# Edits to a nanobody designed against ribosomal silencing factor RsfS

The target was ribosomal silencing factor RsfS from an unclassified Geomicrobium.

Target sequence: MNDQPLVKLAVQAADSKNAQNIKVLHMNGISVVADYFMITHGSSVKQVHAIASEVKEQAEKNGYETKRMEGYREGRWVLIDLGDVVAHVFHEDDRLYYNLEKLWGEADQIEVGRMLA

Starting nanobody, numbered sequentially along the chain: QVQLQESGGGLVQAGGSLRLSCAAAGRTSSIYSMGWFRQAPGKEREFVGTMSFVLGVTYYADSVKGRFIISRDNAKNTVYLQMNSLKPEDTAVYYCAASRRYFPNDDEYDYWGQGTQVTVSS

Computed backbone of the complex, before any changes:
């Protein structure tokens, strides 16, 4: 990740709410809607809400439109389409989390450590 | 303003295969997922499987996993249900459904077809 400000912004926003296991996938044509997926989880519905809200709010504050947000009310899988990035915030107990991460496993992972420093 | 039309239903012997088609017409630009449901006589409609076009995933009910495959022809706005290793329990009217959600729950499908009968004889 060298020049992807929206990716860095989403990662930092999620981290500020103690999101766990933050991963960034370069979809490279696998998804028709985004170049990157950010995937992370929280330990409770309340934390999932906090992570999702912060990602959305920081993106909007920096001029990125939220095209779609699904699953917020339930807090099991919140999907946030920010254009070039789609953020996926899961509850840690959600079985789809572990299956979907595996299904997207052919995508290249991006190192996120520098974004958090 | 989306119309869905199923086709391909019929009578098939147990162990056989059948392929259903669902063509979407109208204002399909806001349809992000399509799925299949079925209803046997005297039973509630049940989920069979769905495909999220935008997330690039398919998801199936446990009762059909490994036997049924959903695929799509992007050029024709058509989704297919390939049904293999059919059992008499698969006998039902099969419905195509479409959603404006990227990954809908069972109650989040906005458009429905009229259904096509599949009968699996023993």
């Amino acid at each position: 990740m060298n020049d992807q400000p929206l990716v860095k912004l989403a990662v930092q926003a999620a981290d500020s709410k103690n999101a766990q296991n933050i991963k960034v996938l370069h979809m490279n044509g696998i998804s028709v809607v985004a170049d990157y997926f950010m995937i992370t989880h929280g330990s409770s519905v309340k934390q999932v809400h906090a992570i999702a809200s912060e990602v959305k709010e920081q993106a909007e504050k920096n001029g990125y439109e939220t095209k779609r947000m699904e699953g917020y009310r339930e807090g099991r899988w919140v999907l946030i389409d920010l254009g070039d990035v789609v953020a996926h915030v899961f509850h840690e107990d959600d079985r789809l989390y572990y299956n979907l991460e595996k299904l997207w496993g052919e995508a290249d992972q991006i190192e996120v450590g520098r974004m958090l420093a | 303003q989306v119309q869905l039309q199923e086709s391909g239903g019929g009578l098939v012997q147990a162990g056989g295969s059948l392929r259903l088609s669902c063509a979407a017409a109208g204002r399909t630009s806001s349809i992000y997922s399509m799925g299949w449901f079925r209803q046997a006589p005297g039973k509630e409609r049940e989920f069979v499987g769905t495909m999220s076009f935008v997330l690039g995933v398919t998801y199936y009910a446990d009762s059909v996993k490994g036997r049924f495959i959903i695929s799509r022809d992007n050029a024709k706005n058509t989704v297919y249900l390939q049904m293999n290793s059919l059992k008499p329990e698969d006998t039902a009217v099969y419905y195509c459904a479409a959603s404006r959600r990227y990954f809908p729950n069972d109650d989040e499908y906005d458009y429905w077809g009229q259904g096509t009968q599949v009968t699996v004889s023993s």

All structures and outcomes described here were computed, and none was measured experimentally.

## F103Y

The CDR3 edit F103Y was computed to be unfavorable relative to the starting design, which remained the parent sequence. Binder F103 had rested against target W77 and formed a backbone hydrogen bond to target E70. The variant could not be placed reliably on the target, so a poor fit for the added hydroxyl was only a possible explanation.

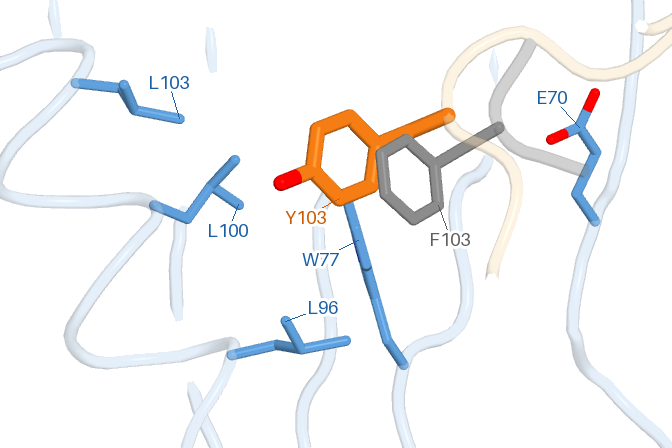
F103Y near target E70, W77 and L100, with the old side chain in gray, the new one in orange and target residues in blue. These views use one predicted model apiece and draw its polar contacts as dashes; some don't hold up in repeat predictions, and the text doesn't count them.

## Y102H/F103L

Predicted affinity fell sharply with Y102H/F103L. Binder Y102 had contacted target R68, E70, L79 and D81, with a hydrogen bond to D81 and a backbone hydrogen bond to E70. Both replacements were smaller and may have left this surface poorly covered, but no dependable binding mode emerged, and their effects could not be separated.

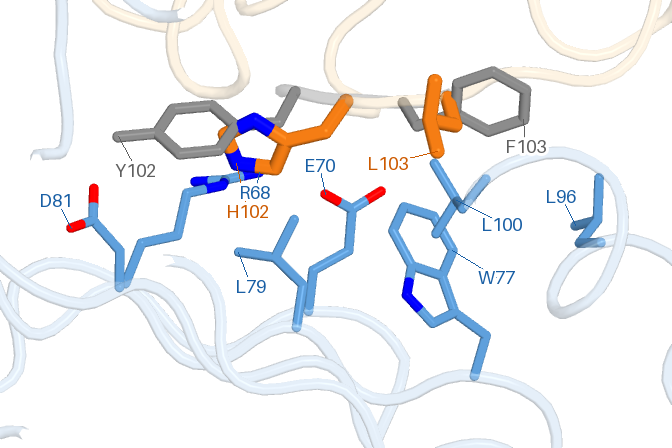
Y102H/F103L with target R68, E70, W77, L79 and D81.

## G56D/R100N

The G56D/R100N variant was predicted to bind more tightly and became the parent sequence. In CDR2, D56 reached target I30, where glycine had made no consistent contact. In CDR3, N100 kept the backbone hydrogen bond to target R68, a bond that needs no particular side chain. Binder Y59 also shifted from target L96 to Y98. The added contact or the lower positive charge may have helped, although this variant isolated neither edit.

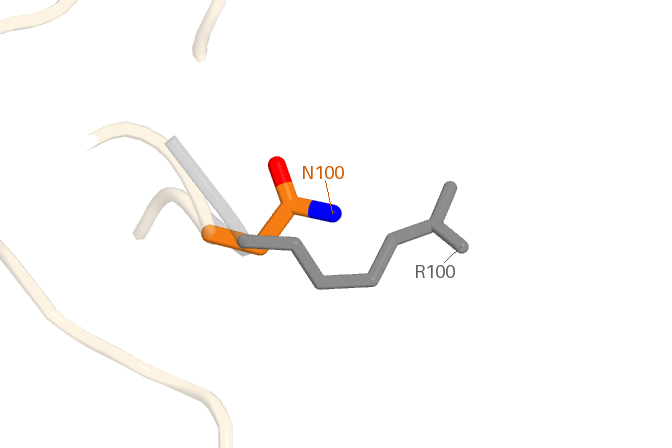
R100N, with no target residue near enough to be drawn.

## Y32F/Y102T

Y32F/Y102T produced a large predicted loss. Binder Y32, in CDR1, had lain against target R68, which binder Y102 also touched. Phenylalanine removed only a hydroxyl, whereas threonine removed a whole ring and probably could not reach target D81. That made Y102T the likelier cause on chemical grounds, though there was no trustworthy complex to confirm it.

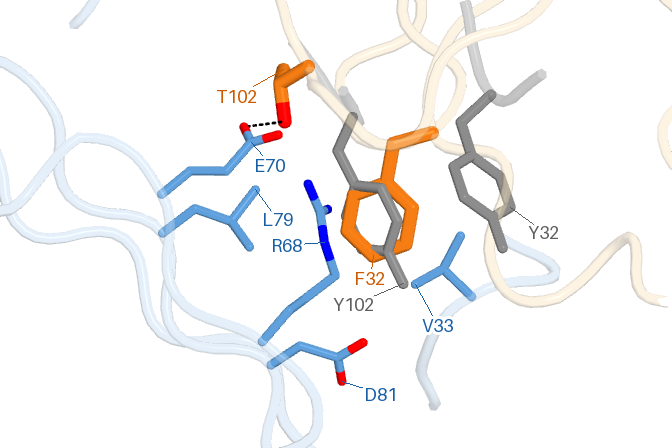
Y32F/Y102T with target V33, R68, E70, L79 and D81.

## Y59H

Predicted affinity rose with the CDR2 edit Y59H, which was carried forward. Tyrosine had contacted target Y97 and Y98 and hydrogen-bonded to Y97. Histidine kept both neighbors without that bond. Elsewhere, binder V57 gained contact with target L100, and binder Y102 lost its packing against target E70. The smaller aromatic ring may have let CDR2 settle better against the target helix.

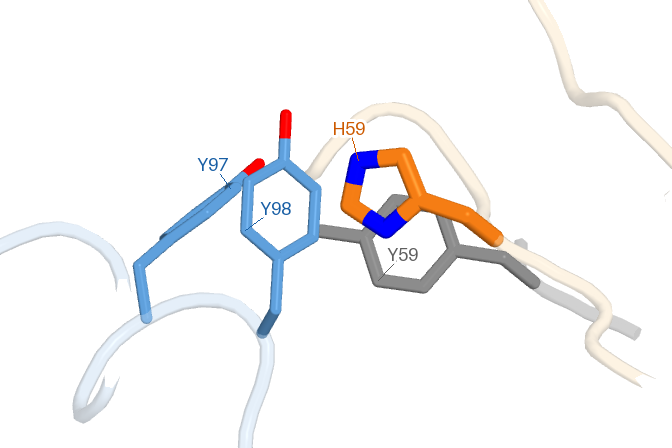
Y59H beside target Y97 and Y98.

## F103G/D107S

The CDR3 pair F103G/D107S was predicted to be strongly deleterious and gave no reliable complex. Binder F103 had sat against target W77 and Y98, while binder D107 had only grazed target R73. Glycine removes the aromatic surface and makes a loop more flexible, so F103G plausibly dominated, although it was not tested alone.

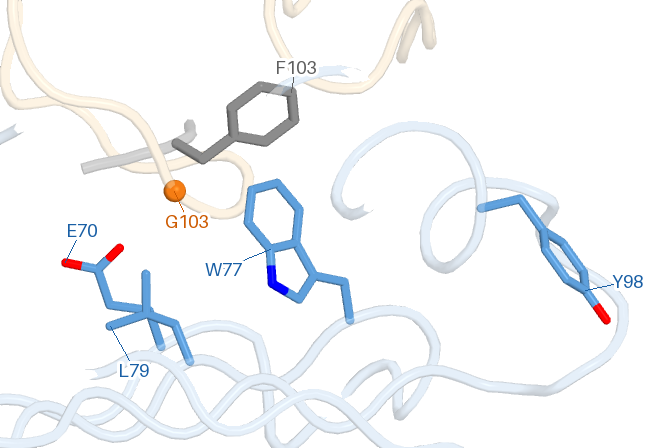
F103G with target E70, W77, L79 and Y98.

## D56W

D56W was predicted to be neutral and was not retained. Aspartate had lightly brushed target I30 and W104. Tryptophan made fuller contact with I30, but neighboring binder L55 lost contact with target F37. These changes may have offset one another, or this peripheral position may have had little to gain from bulk.

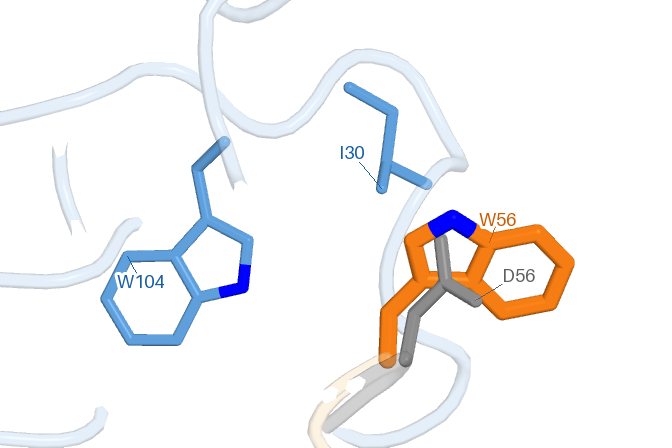
D56W beside target I30 and W104.

## H59V

The H59V variant was predicted to bind more weakly. Histidine had touched both target Y97 and Y98, whereas valine reached only Y98. A short, branched side chain apparently covered the two tyrosines less well than a flat ring did, so reducing size at this position was not sufficient in itself.

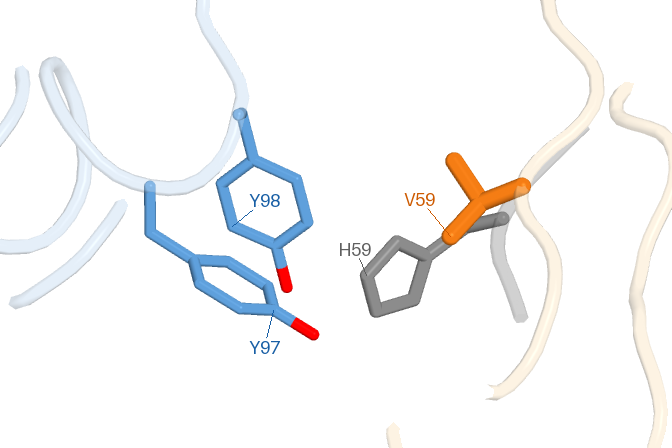
H59V beside target Y97 and Y98.

## H59Y/R101L

H59Y/R101L was computed to be highly unfavorable. The restored tyrosine lay against target L96 instead of Y97 and Y98, and binder L55 lost target F37, although binder Y102 regained packing against target E70. In CDR3, L101 still touched E70 but lacked arginine's complementary charge. The reversion undid an earlier predicted gain, and the missing charge may have added to the cost.

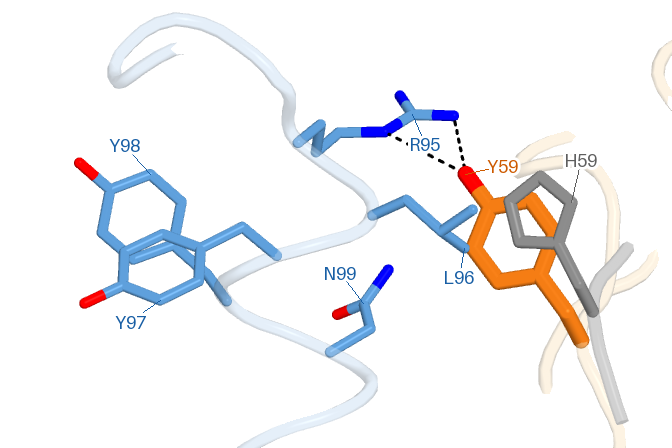
H59Y with target R95, L96, Y97, Y98 and N99.

## L55M

A large predicted loss followed the CDR2 edit L55M. Leucine had nestled among target F37, W77 and L79, with a backbone hydrogen bond to target W104. Methionine is also hydrophobic, but it is longer, unbranched and more flexible. The site may therefore have depended on leucine's shape, although the variant's placement was too uncertain to show this.

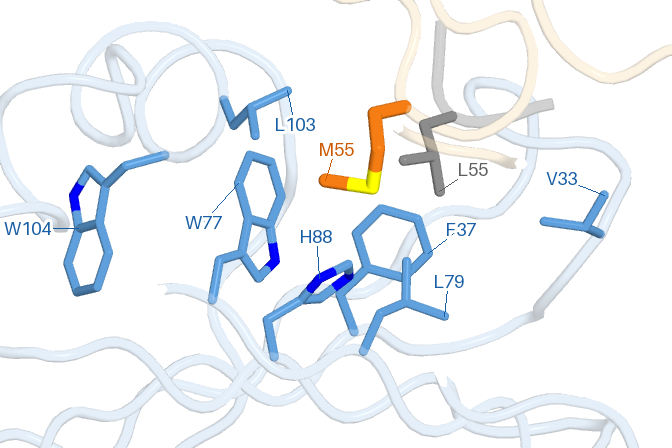
L55M among target V33, F37, W77, L79 and W104.

## L55W/Y102I

With L55W/Y102I, predicted affinity fell steeply, and no convincing binding mode was found. Tryptophan may have crowded the hydrophobic site around target F37, W77 and L79, while isoleucine could not reproduce the side-chain hydrogen bond from binder Y102 to target D81. Either edit could have been responsible.

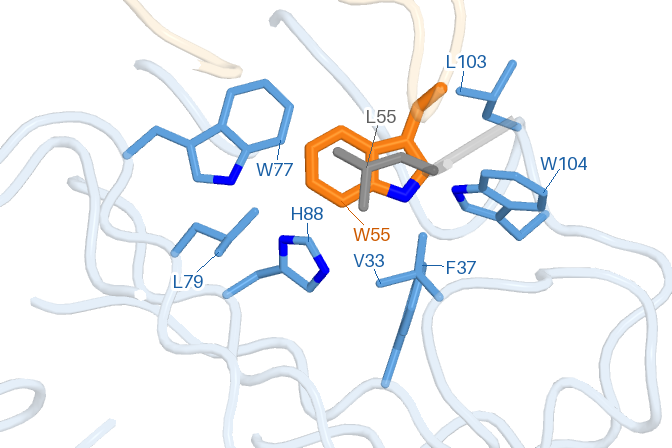
L55W among target V33, F37, W77, L79 and W104.

## D56E

D56E left predicted affinity essentially unchanged, and the parent sequence kept aspartate. Glutamate preserved the charge and the glancing contacts with target I30 and W104, adding only a marginal one with target S31. As with tryptophan, extra reach seemed to be tolerated here without being useful.

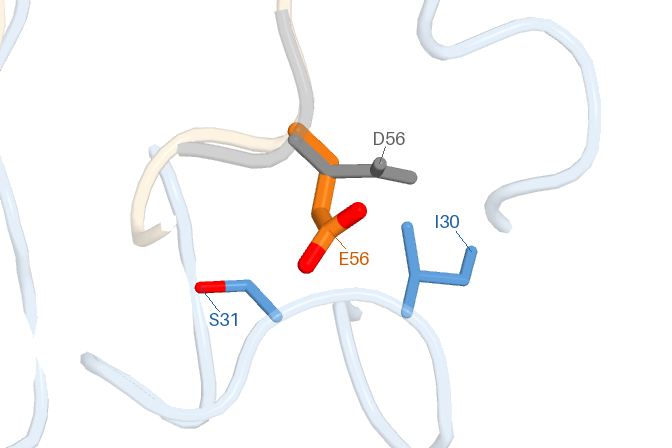
D56E beside target I30 and S31.

## Y102R

The Y102R variant was predicted to bind much more weakly. Tyrosine had spanned target V33, R68, L79 and D81. Arginine could in principle pair with target D81 or E70, but it would also bring a positive charge near target R68 and replace the ring beside two nonpolar residues. Without a reliable complex, these costs remained inferences.

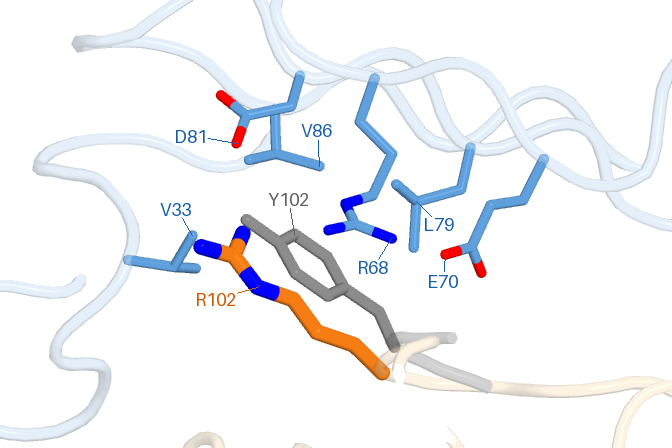
Y102R overlaid on the parent's pose, with target V33, R68, E70, L79 and D81.

## Y102L

Y102L was computed to be strongly unfavorable and left the binding orientation unresolved. Leucine offered a nonpolar surface for target V33 and L79, but neither a flat ring for target R68 nor a hydroxyl for target D81. Together with Y102R, this suggested that the site needed tyrosine's combination of shape and hydrogen bonding.

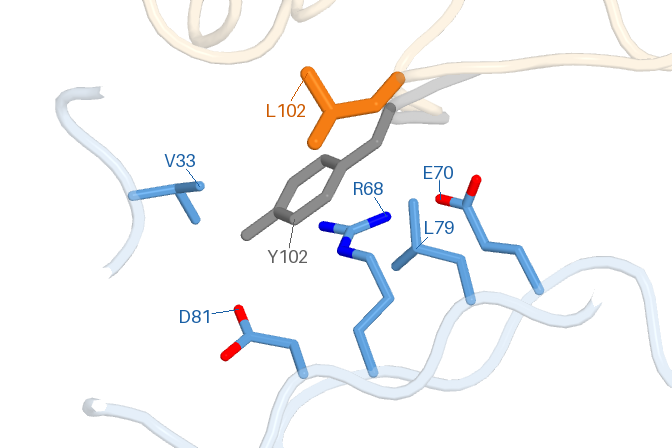
Y102L overlaid on the parent's pose, with target V33, R68, E70, L79 and D81.

## N105R

The CDR3 edit N105R was predicted to be beneficial and entered the parent sequence. Asparagine had only skimmed target E74, whereas arginine formed a hydrogen bond to the backbone of target W77. Its length probably brought a donor within reach of that backbone. The nearby acidic residues may also have suited its charge, though no salt bridge was seen.

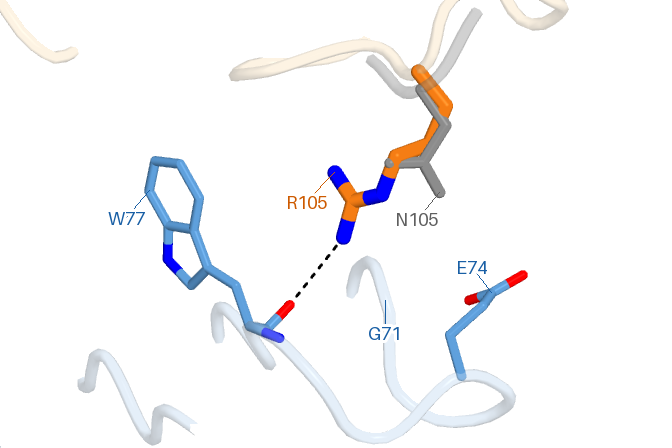
N105R with target G71, E74 and W77.

## Y32F/V57L

Predicted affinity fell with Y32F/V57L. Binder F32 kept the contact that tyrosine had made with target R68. In CDR2, V57 had touched target L100 and W104, but L57 retained only W104. The contacts pointed toward position 57 without excluding a cost from the missing hydroxyl at position 32.

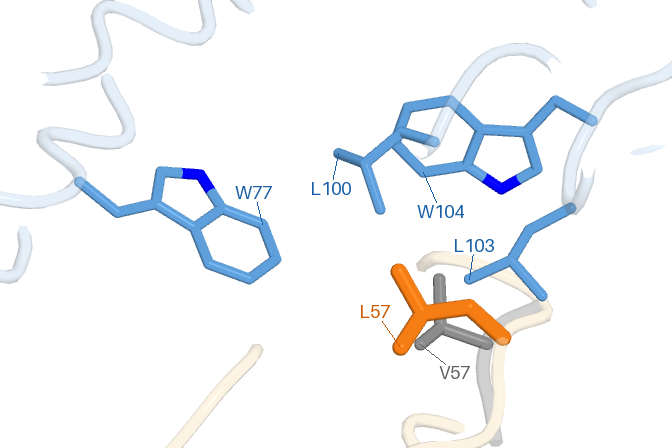
V57L with target W77, L100, L103 and W104.

## D56G/V57L

D56G/V57L gave a predicted loss. Glycine reduced aspartate's contact with target I30 to a light touch on I30 and W104, and binder L57 again missed target L100. Binder Y102 regained packing against target E70, evidently without compensating. The share due to each edit was unresolved.

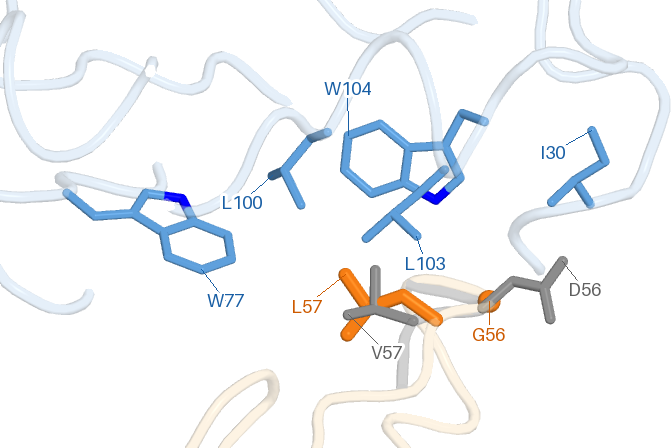
D56G/V57L with target I30, W77, L100, L103 and W104.

## V57L

V57L alone was predicted to be deleterious, so valine stayed. Here leucine touched both target L100 and W104, as valine had, and the contacts did not explain the result. All three variants containing L57 were computed to be unfavorable, suggesting a preference for the compact, β-branched valine.

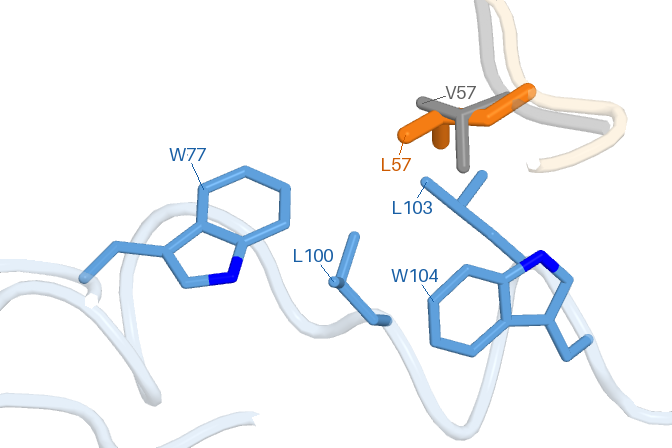
V57L beside target W77, L100, L103 and W104.

## Final design and target preferences

The best design carried G56D/Y59H/R100N/N105R and was predicted to bind much more tightly than the starting nanobody. Its interface was modelled with moderate confidence.

Final sequence: QVQLQESGGGLVQAGGSLRLSCAAAGRTSSIYSMGWFRQAPGKEREFVGTMSFVLDVTHYADSVKGRFIISRDNAKNTVYLQMNSLKPEDTAVYYCAASNRYFPRDDEYDYWGQGTQVTVSS

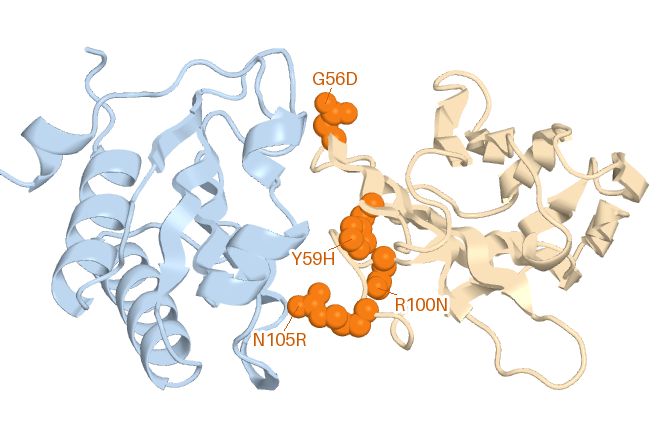
The final complex, with the target in pale blue, the binder in pale orange and side chains that differ from the start as orange spheres.

The predictions favored an interface carried by binder L55, Y102 and F103. Position 55 suited leucine against target F37 and L79. Position 102 suited tyrosine, which covered target V33, R68 and L79 and hydrogen-bonded to target D81. Position 103 suited phenylalanine against target W77 and Y98. Backbone hydrogen bonds tied CDR2 to target S31 and W104, and CDR3 to target R68 and E70.

Around this core, the predictions favored a compact valine at binder position 57 against target L100 and W104, a small histidine ring at 59 against target Y97 and Y98, and a long arginine at 105 reaching the backbone of target W77. Binder D56 and N100 were favorable as a pair, and position 56 accepted glutamate or tryptophan about equally. Binder Y32 and R101 were never edited alone, so their requirements remained uncertain.

The predictions argued against leucine at binder position 57, valine or tyrosine at 59 and, above all, the tested replacements of L55, Y102 and F103, including ones as conservative as L55M and F103Y.